# Mutating a nanobody against a RelE/ParE family toxin

A lone tryptophan sits on a strand at the edge of a mostly helical site on the target, a type II toxin-antitoxin system RelE/ParE family toxin from Duganella vulcania. The binder is a nanobody. All structures and binding effects here come from computation, with no laboratory measurement behind them.

Target sequence: MIVRWSRAAEKSFGDTLRRIHQQDPGTSQLILQRVHRALAVLVIQPGVGTPIPGTHIRRFVIPRTGHYIDYRVVDGELLISKWMRQTRKRKN

Starting nanobody: QVQLVESGGGLVRTGGSLRLSCAASGSILFAYTVKWYRQAPGLQREWIATIDKDGDTDYASSVEGRFTGSRENEETVYLYLNNLEPEDTAVYYCEVSNSPLGLRYWGQGTQVTVSS

The two are predicted to dock like this:
């Protein structure tokens, strides 16, 4: 399965990598490796992400990156539509 | 989006030299393989050089020994064109990619014209 990125997700991901690399080049390499590993899983098992209700989109939190992606399968390809920083949810 | 800008093309006589550059906004080239292609009018794009993430290079037989790719900083990759021949006349393109991530970018191209 081929991976594709929307223009918005691609820009967000690139901006994240650029910022992290300027601060810590070693961390940027780890982020790339972790994203690569996550996508390798998703192309085989696209159903592992959490469904977003009312859509054909799933969300996957990428371990140890502080980010998640939104994606869907379109015409046999994995289309990534969002790359976003996680926001902590408050507990009561 | 990532912006790629090729530059350094121009008009040169046979036997001359040029230095092409492929510049990406920010310091993202550390994550990507850089390839050079060229396209003469009416022909398909032809791969000519690869500069991988570690700086290792590979060349098409038509340019090996005359062209040299180099990573001199995190923002720019160069292609040194030596002993140019009229058949080297083409638009030269850089491609920046990380295929496992499904990411690929092309520049707009830079014209190289070699006169006899």
């Amino acid at each position: 399965m081929i991976v594709r990125w929307s223009r918005a997700a691609e820009k967000s991901f690139g901006d994240t990598l650029r910022r992290i690399h300027q601060q810590d080049p070693g961390t940027s390499q780890l982020i790339l490796q972790r994203v690569h590993r996550a996508l390798a899983v998703l192309v085989i098992q696209p159903g592992v992400g959490t469904p977003i209700p009312g859509t054909h989109i799933r969300r996957f939190v990428i371990p140890r990156t502080g980010h998640y992606i939104d994606y869907r399968v379109v015409d046999g390809e994995l289309l990534i539509s969002k790359w976003m920083r996680q926001t902590r949810k408050r507990k009561n | 989006q990532v912006q790629l800008v090729e530059s350094g093309g121009g008009l040169v006589r046979t036997g001359g030299s040029l230095r092409l550059s492929c510049a990406a906004s920010g310091s993202i080239l550390f994550a990507y393989t850089v390839k050079w292609y060229r396209q003469a009018p009416g022909l398909q794009r032809e791969w000519i050089a690869t500069i991988d993430k570690d700086g290792d290079t590979d060349y098409a037989s038509s340019v090996e020994g005359r062209f040299t790719g180099s990573r001199e900083n995190e923002e720019t990759v160069y292609l040194y064109l030596n002993n140019l021949e009229p058949e080297d006349t083409a638009v030269y393109y850089c491609e920046v990619s990380n295929s496992p991530l499904g990411l690929r970018y092309w520049g707009q191209g830079t014209q190289v014209t070699v006169s006899s």

Numbering runs sequentially along each chain, without an antibody scheme. Mutations are always in the binder, and the residues they touch belong to the target. Each variant is made from and compared with the template, the best design so far.

## F30L

Q: Binder Phe30, in CDR1, rests against target His21, Ser28, Gln29 and Leu32. What does leucine do here?

A: The variant scores below the template, and no reliable pose emerges. Leucine may cover this helical patch less well than a flat ring.

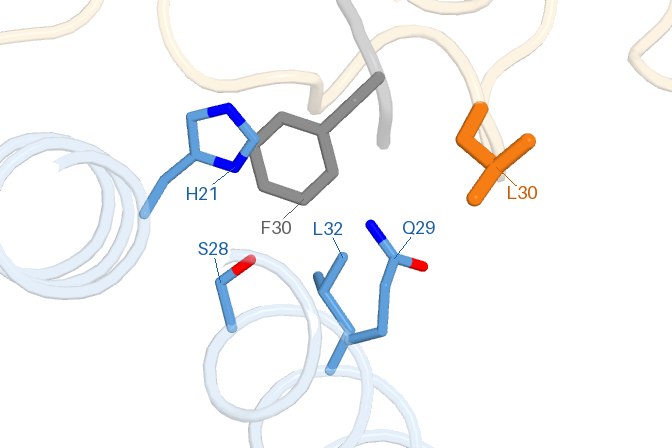
F30L beside target His21, Ser28, Gln29 and Leu32, with the old side chain gray, the new one orange and target residues blue. Each close-up shows one of several predicted models, with close polar atoms joined by dashes; only those that persist from model to model count as bonds in the text.

## F30Y, A31I, L101I and G102D

Q: Phe30 and Ala31 share target Leu32. In CDR3, Leu101 contacts Phe13, Val35 and His36 and makes a backbone hydrogen bond to Trp5, while Gly102 grazes Val3 and Trp5. What if all four change?

A: The modelled interface deteriorates sharply. The binder cannot be placed with confidence, and no single mutation can be blamed.

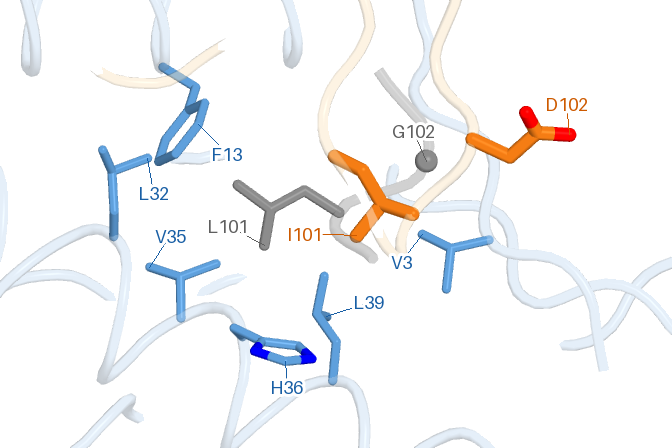
L101I and G102D overlaid on the earlier pose, near target Val3, Phe13, Val35 and His36.

## G102T

Q: Gly102 only brushes target Val3 and Trp5. How does threonine compare?

A: It is far inferior by the score, and its pose is uncertain. The loop may need glycine's flexibility or small size beside the target strand.

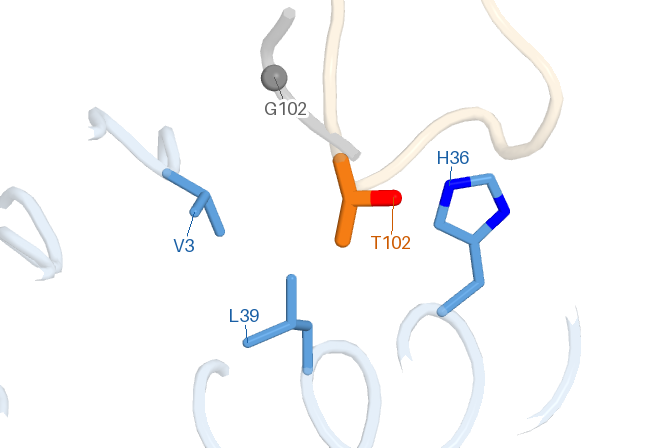
G102T with target Val3, His36 and Leu39.

## S27L and L101M

Q: Ser27 in CDR1 skims target His21, and Leu101 lies against Phe13, Val35 and His36. What follows from leucine and methionine, respectively?

A: This variant is expected to be a much weaker binder, with no dependable pose. Flexible methionine might fit the hydrophobic patch poorly, though S27L could also be responsible.

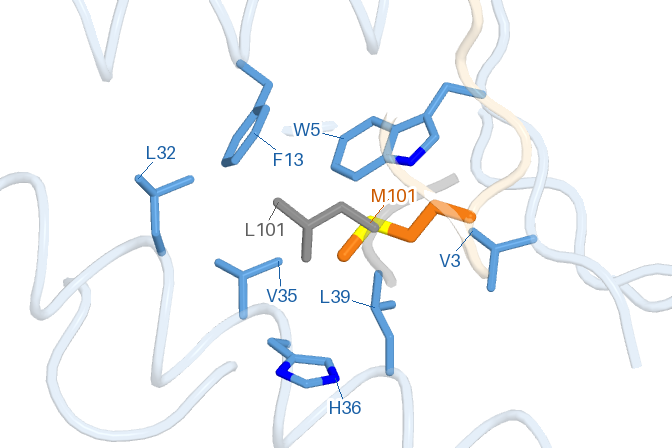
L101M overlaid on the earlier pose, near target Trp5, Phe13, Val35 and His36.

## Y32F

Q: Binder Tyr32, in CDR1, has no consistent target contact. Does removing its hydroxyl matter?

A: The modelled interface improves, and Y32F enters the template. Phe32 has no lasting contact either. Elsewhere, binder Ile28 gains packing on Gly14 and Leu17, Asn98 gains a hydrogen bond to His36, and Leu103 loses Phe13. The effect seems indirect, perhaps a resettling of the loops.

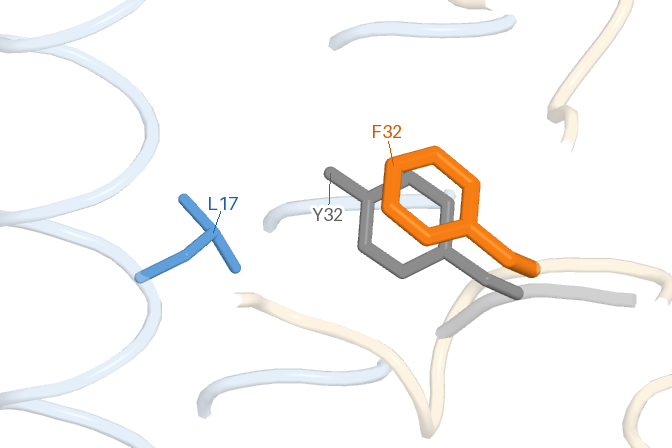
Y32F with target Leu17.

## G26N, F30Q, P100L and L101V

Q: Gly26 in CDR1 hydrogen-bonds to target Arg18 through its backbone, Phe30 covers His21, Ser28 and Leu32, and Pro100 and Leu101 both meet His36. How does replacing all four fare?

A: It scores far below the template and yields no trustworthy pose. Polar glutamine and shorter valine could each cost hydrophobic packing, but their effects cannot be separated.

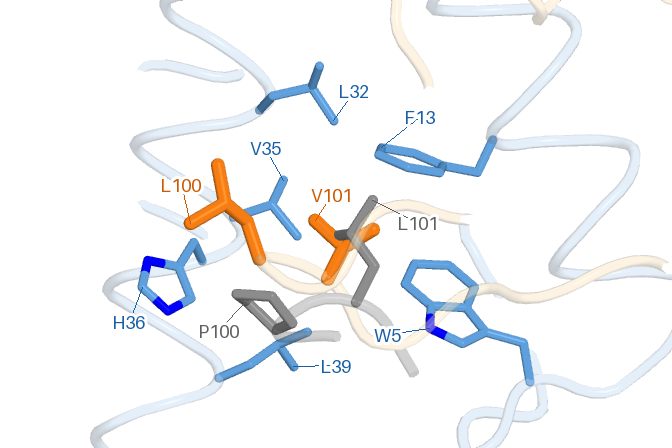
L101V and P100L with target Trp5, Phe13, Val35 and His36.

## G102R

Q: What happens when arginine replaces Gly102, with its faint contact to target Val3 and Trp5?

A: The mutation is predicted to diminish binding greatly, and the pose is unresolved. Threonine and arginine differ widely, so their shared result suggests that losing glycine is the problem.

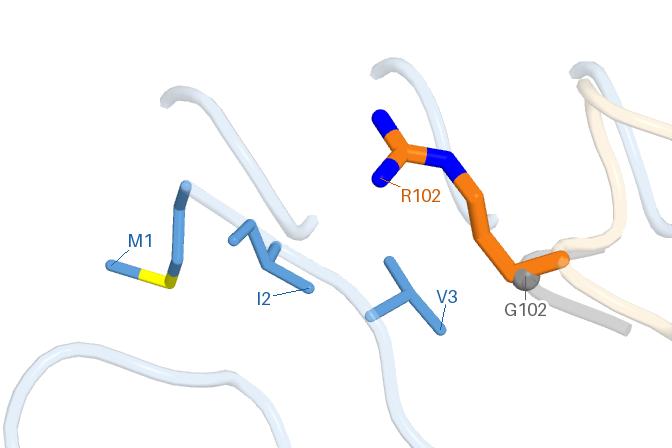
G102R with target Met1, Ile2 and Val3.

## F30L with Phe32 in place

Q: In this template, Phe30 touches target His21, Ser28 and Leu32. What does leucine do now?

A: The variant is much inferior by the score, again without a credible pose. With only alanine at position 31, CDR1 may depend on this ring.

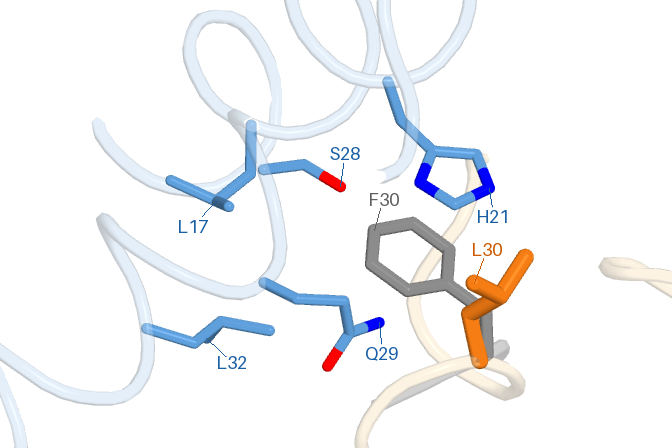
F30L overlaid on the earlier pose, near target Leu17, His21, Ser28 and Leu32.

## G26D and Y105Q

Q: Gly26 bonds to target Arg18 through its backbone, and Tyr105 in CDR3 both packs against and hydrogen-bonds to Glu10. What do aspartate and glutamine bring?

A: A much weaker binder is expected, and no convincing pose appears. Aspartate could in principle pair with Arg18, but losing the tyrosine may outweigh that. Neither mutation is tested alone.

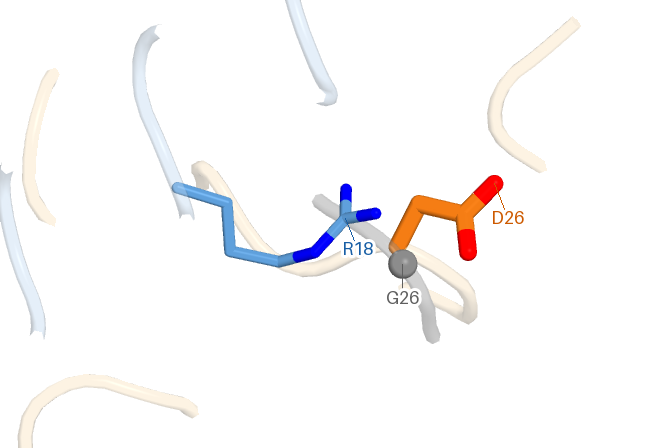
G26D overlaid on the earlier pose, beside target Arg18.

## I28L and Y105L

Q: Binder Ile28 leans on target Gly14 and Leu17, while Tyr105 holds Glu10. What if both become leucine?

A: The modelled interface deteriorates badly, leaving the binder's placement in doubt. A leucine side chain cannot hydrogen-bond to Glu10, which is one possible cause.

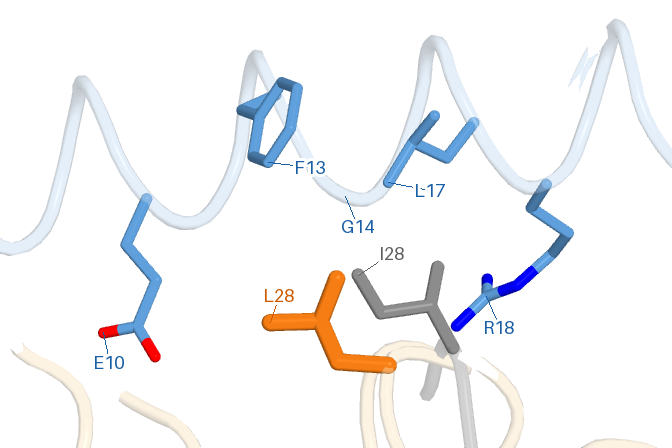
I28L with target Phe13, Gly14, Leu17 and Arg18.

## I28V, A31L, N98L and L103E

Q: Ile28 contacts target Gly14 and Leu17, and Ala31 contacts Leu32. In CDR3, Asn98 bonds to His36, and Leu103 rests on Trp5 and Glu10. How do these four mutations score?

A: Far below the template, with no firm pose. Glutamate near target Glu10 could be repelled, and Leu98 gives up a polar side chain, but neither explanation is isolated.

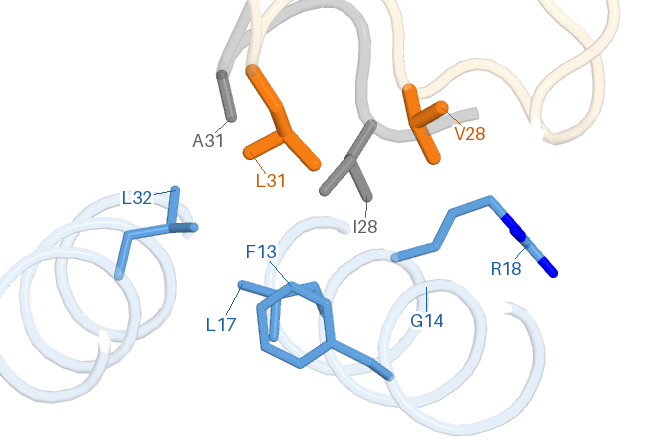
A31L and I28V overlaid on the earlier pose, near target Gly14, Leu17 and Leu32.

## G26K and N98D

Q: Gly26 and Asn98 form hydrogen bonds to target Arg18 and His36, respectively. What is the effect of charging both positions?

A: The pair is predicted to boost binding greatly and is carried forward. Asp98 keeps the His36 bond and adds packing there. Lys26 packs against Arg18, despite lying near the like charges of Arg18 and Lys11. Binder Ser27 and Phe30 also reach Arg18, and Lys53 in CDR2 bonds to Gln29, while Ile28 and Ala31 lose their packing. Aspartate may suit the histidine better, or CDR1 may benefit from shifting; the credit cannot be divided.

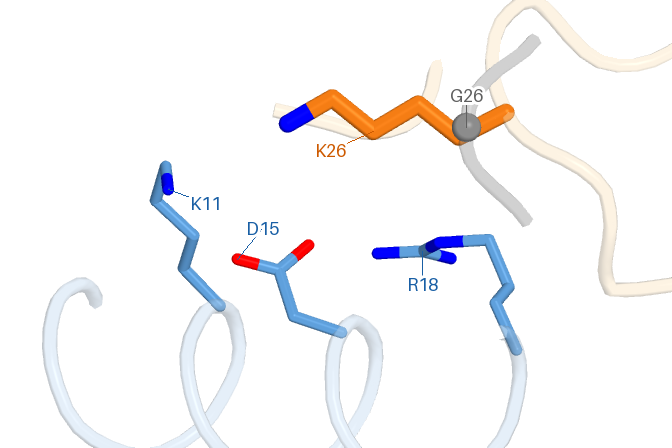
G26K with target Lys11, Asp15 and Arg18.

## F30M, A31F, F32Y and P100G

Q: Phe30 now covers target Leu17, Arg18 and His21. Ala31 grazes Gln29 and Leu32, Phe32 has no stable contact, and Pro100 sits against His36. What comes of changing them together?

A: The variant is superior by the score and becomes the template. Phe31 spans Leu17, Arg18, His21 and Leu32, while Met30 keeps only His21. Tyr32 and Gly100 touch the target lightly, and Leu101 trades Leu32 for Val35. The ring at 31 appears to take over from the one at 30, which could explain why Phe30 can now be replaced.

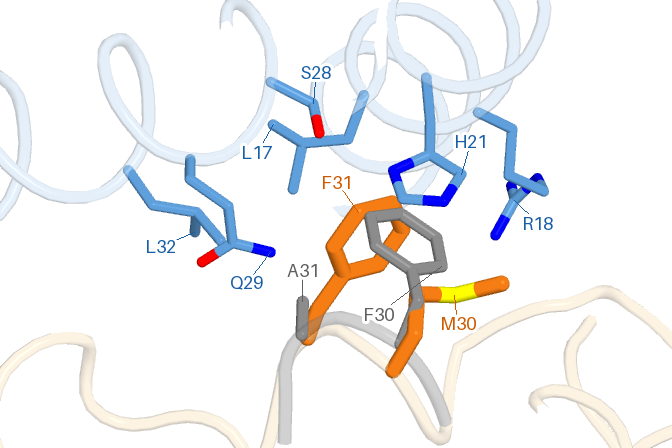
A31F and F30M with target Leu17, Arg18, His21 and Leu32.

## F31S and Y32F

Q: Phe31 packs against target Leu17, Arg18, His21 and Leu32, and Tyr32 skims Phe13, Leu17 and Leu32. How do serine and phenylalanine compare?

A: They score far below the template. Ser31 merely brushes Gln29 and Leu32, and Met30 loses His21. Phe32 gains packing on Leu32, and binder Ser27 and Ile28 move onto His21, apparently without compensating. Since Y32F helped earlier, losing the ring at 31 is the likelier cause.

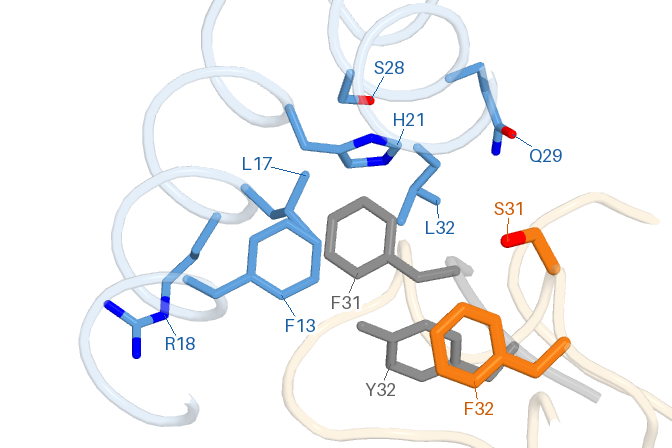
F31S and Y32F with target Phe13, Leu17, His21 and Leu32.

## K26G, M30F, F31L and G100P

Q: Lys26 touches target Arg18, Met30 touches His21, Phe31 spans both plus Leu17 and Leu32, and Gly100 grazes Val3, His36 and Leu39. What if 31 becomes leucine and the others revert?

A: The result is expected to be a far weaker binder. Gly26 regains its backbone bond, Pro100 returns to His36, and Phe30 meets Leu17, His21 and Ser28. Leu31 reaches only Leu17 and Leu32, and the bond from binder Lys53 to Gln29 disappears. Asp98 is still present, so it seems insufficient by itself.

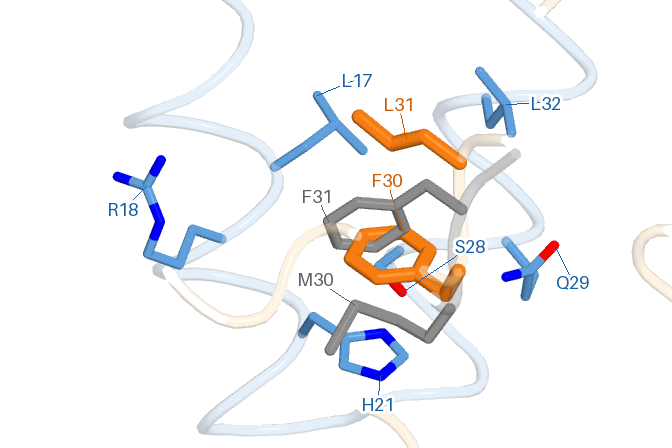
F31L and M30F with target Leu17, Arg18, His21 and Leu32.

## S27G and L101F

Q: Ser27 rests on target Arg18, and Leu101 contacts Phe13, Val35 and His36 while its backbone bonds to Trp5. What do glycine and phenylalanine do?

A: They are predicted to diminish binding severely, and no pose is well supported. The ring may be too bulky, or glycine may loosen CDR1.

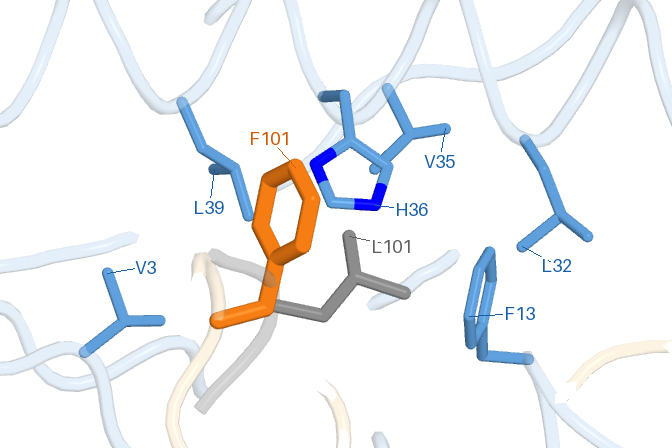
L101F overlaid on the earlier pose, near target Phe13, Leu32, Val35 and His36.

## What the target wants

The best design carries G26K, F30M, A31F, N98D and P100G, with Tyr32 restored. It scores far above the start, and its predicted interface is confident.

Final sequence: QVQLVESGGGLVRTGGSLRLSCAASKSILMFYTVKWYRQAPGLQREWIATIDKDGDTDYASSVEGRFTGSRENEETVYLYLNNLEPEDTAVYYCEVSDSGLGLRYWGQGTQVTVSS

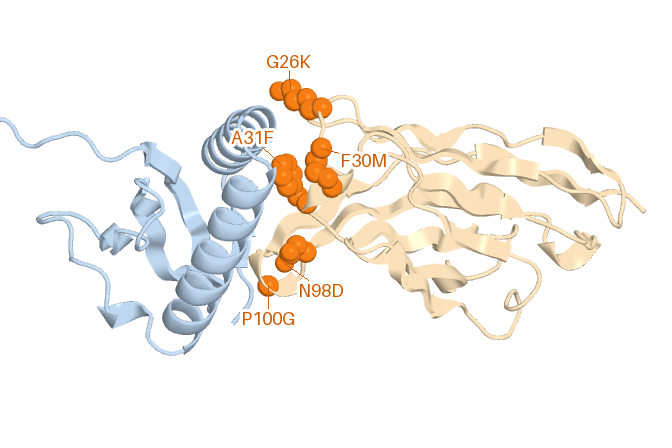
The final complex, with the target pale blue, the binder pale orange and side chains that differ from the start as orange spheres.

In CDR1, the predictions favor an aromatic ring against the target's helices, best placed as Phe31 over Leu17, Arg18, His21 and Leu32, with Met30 beside it. Binder Lys26 and Ser27 add packing on Arg18.

In CDR3, they favor Leu101 against target Phe13, Val35 and His36, with its backbone bonded to Trp5, and Leu103 against Trp5 and Phe13. Hydrogen bonds complete the interface: binder Asp98 to His36, Tyr105 to Glu10, Lys53 to Gln29 and framework Glu74 to His21.

The clearest things to avoid are replacing Gly102 and leaving both positions 30 and 31 without a ring. Every variant that alters Leu101 or Tyr105 also scores far lower, though always alongside other mutations, so the case for keeping those two is less direct.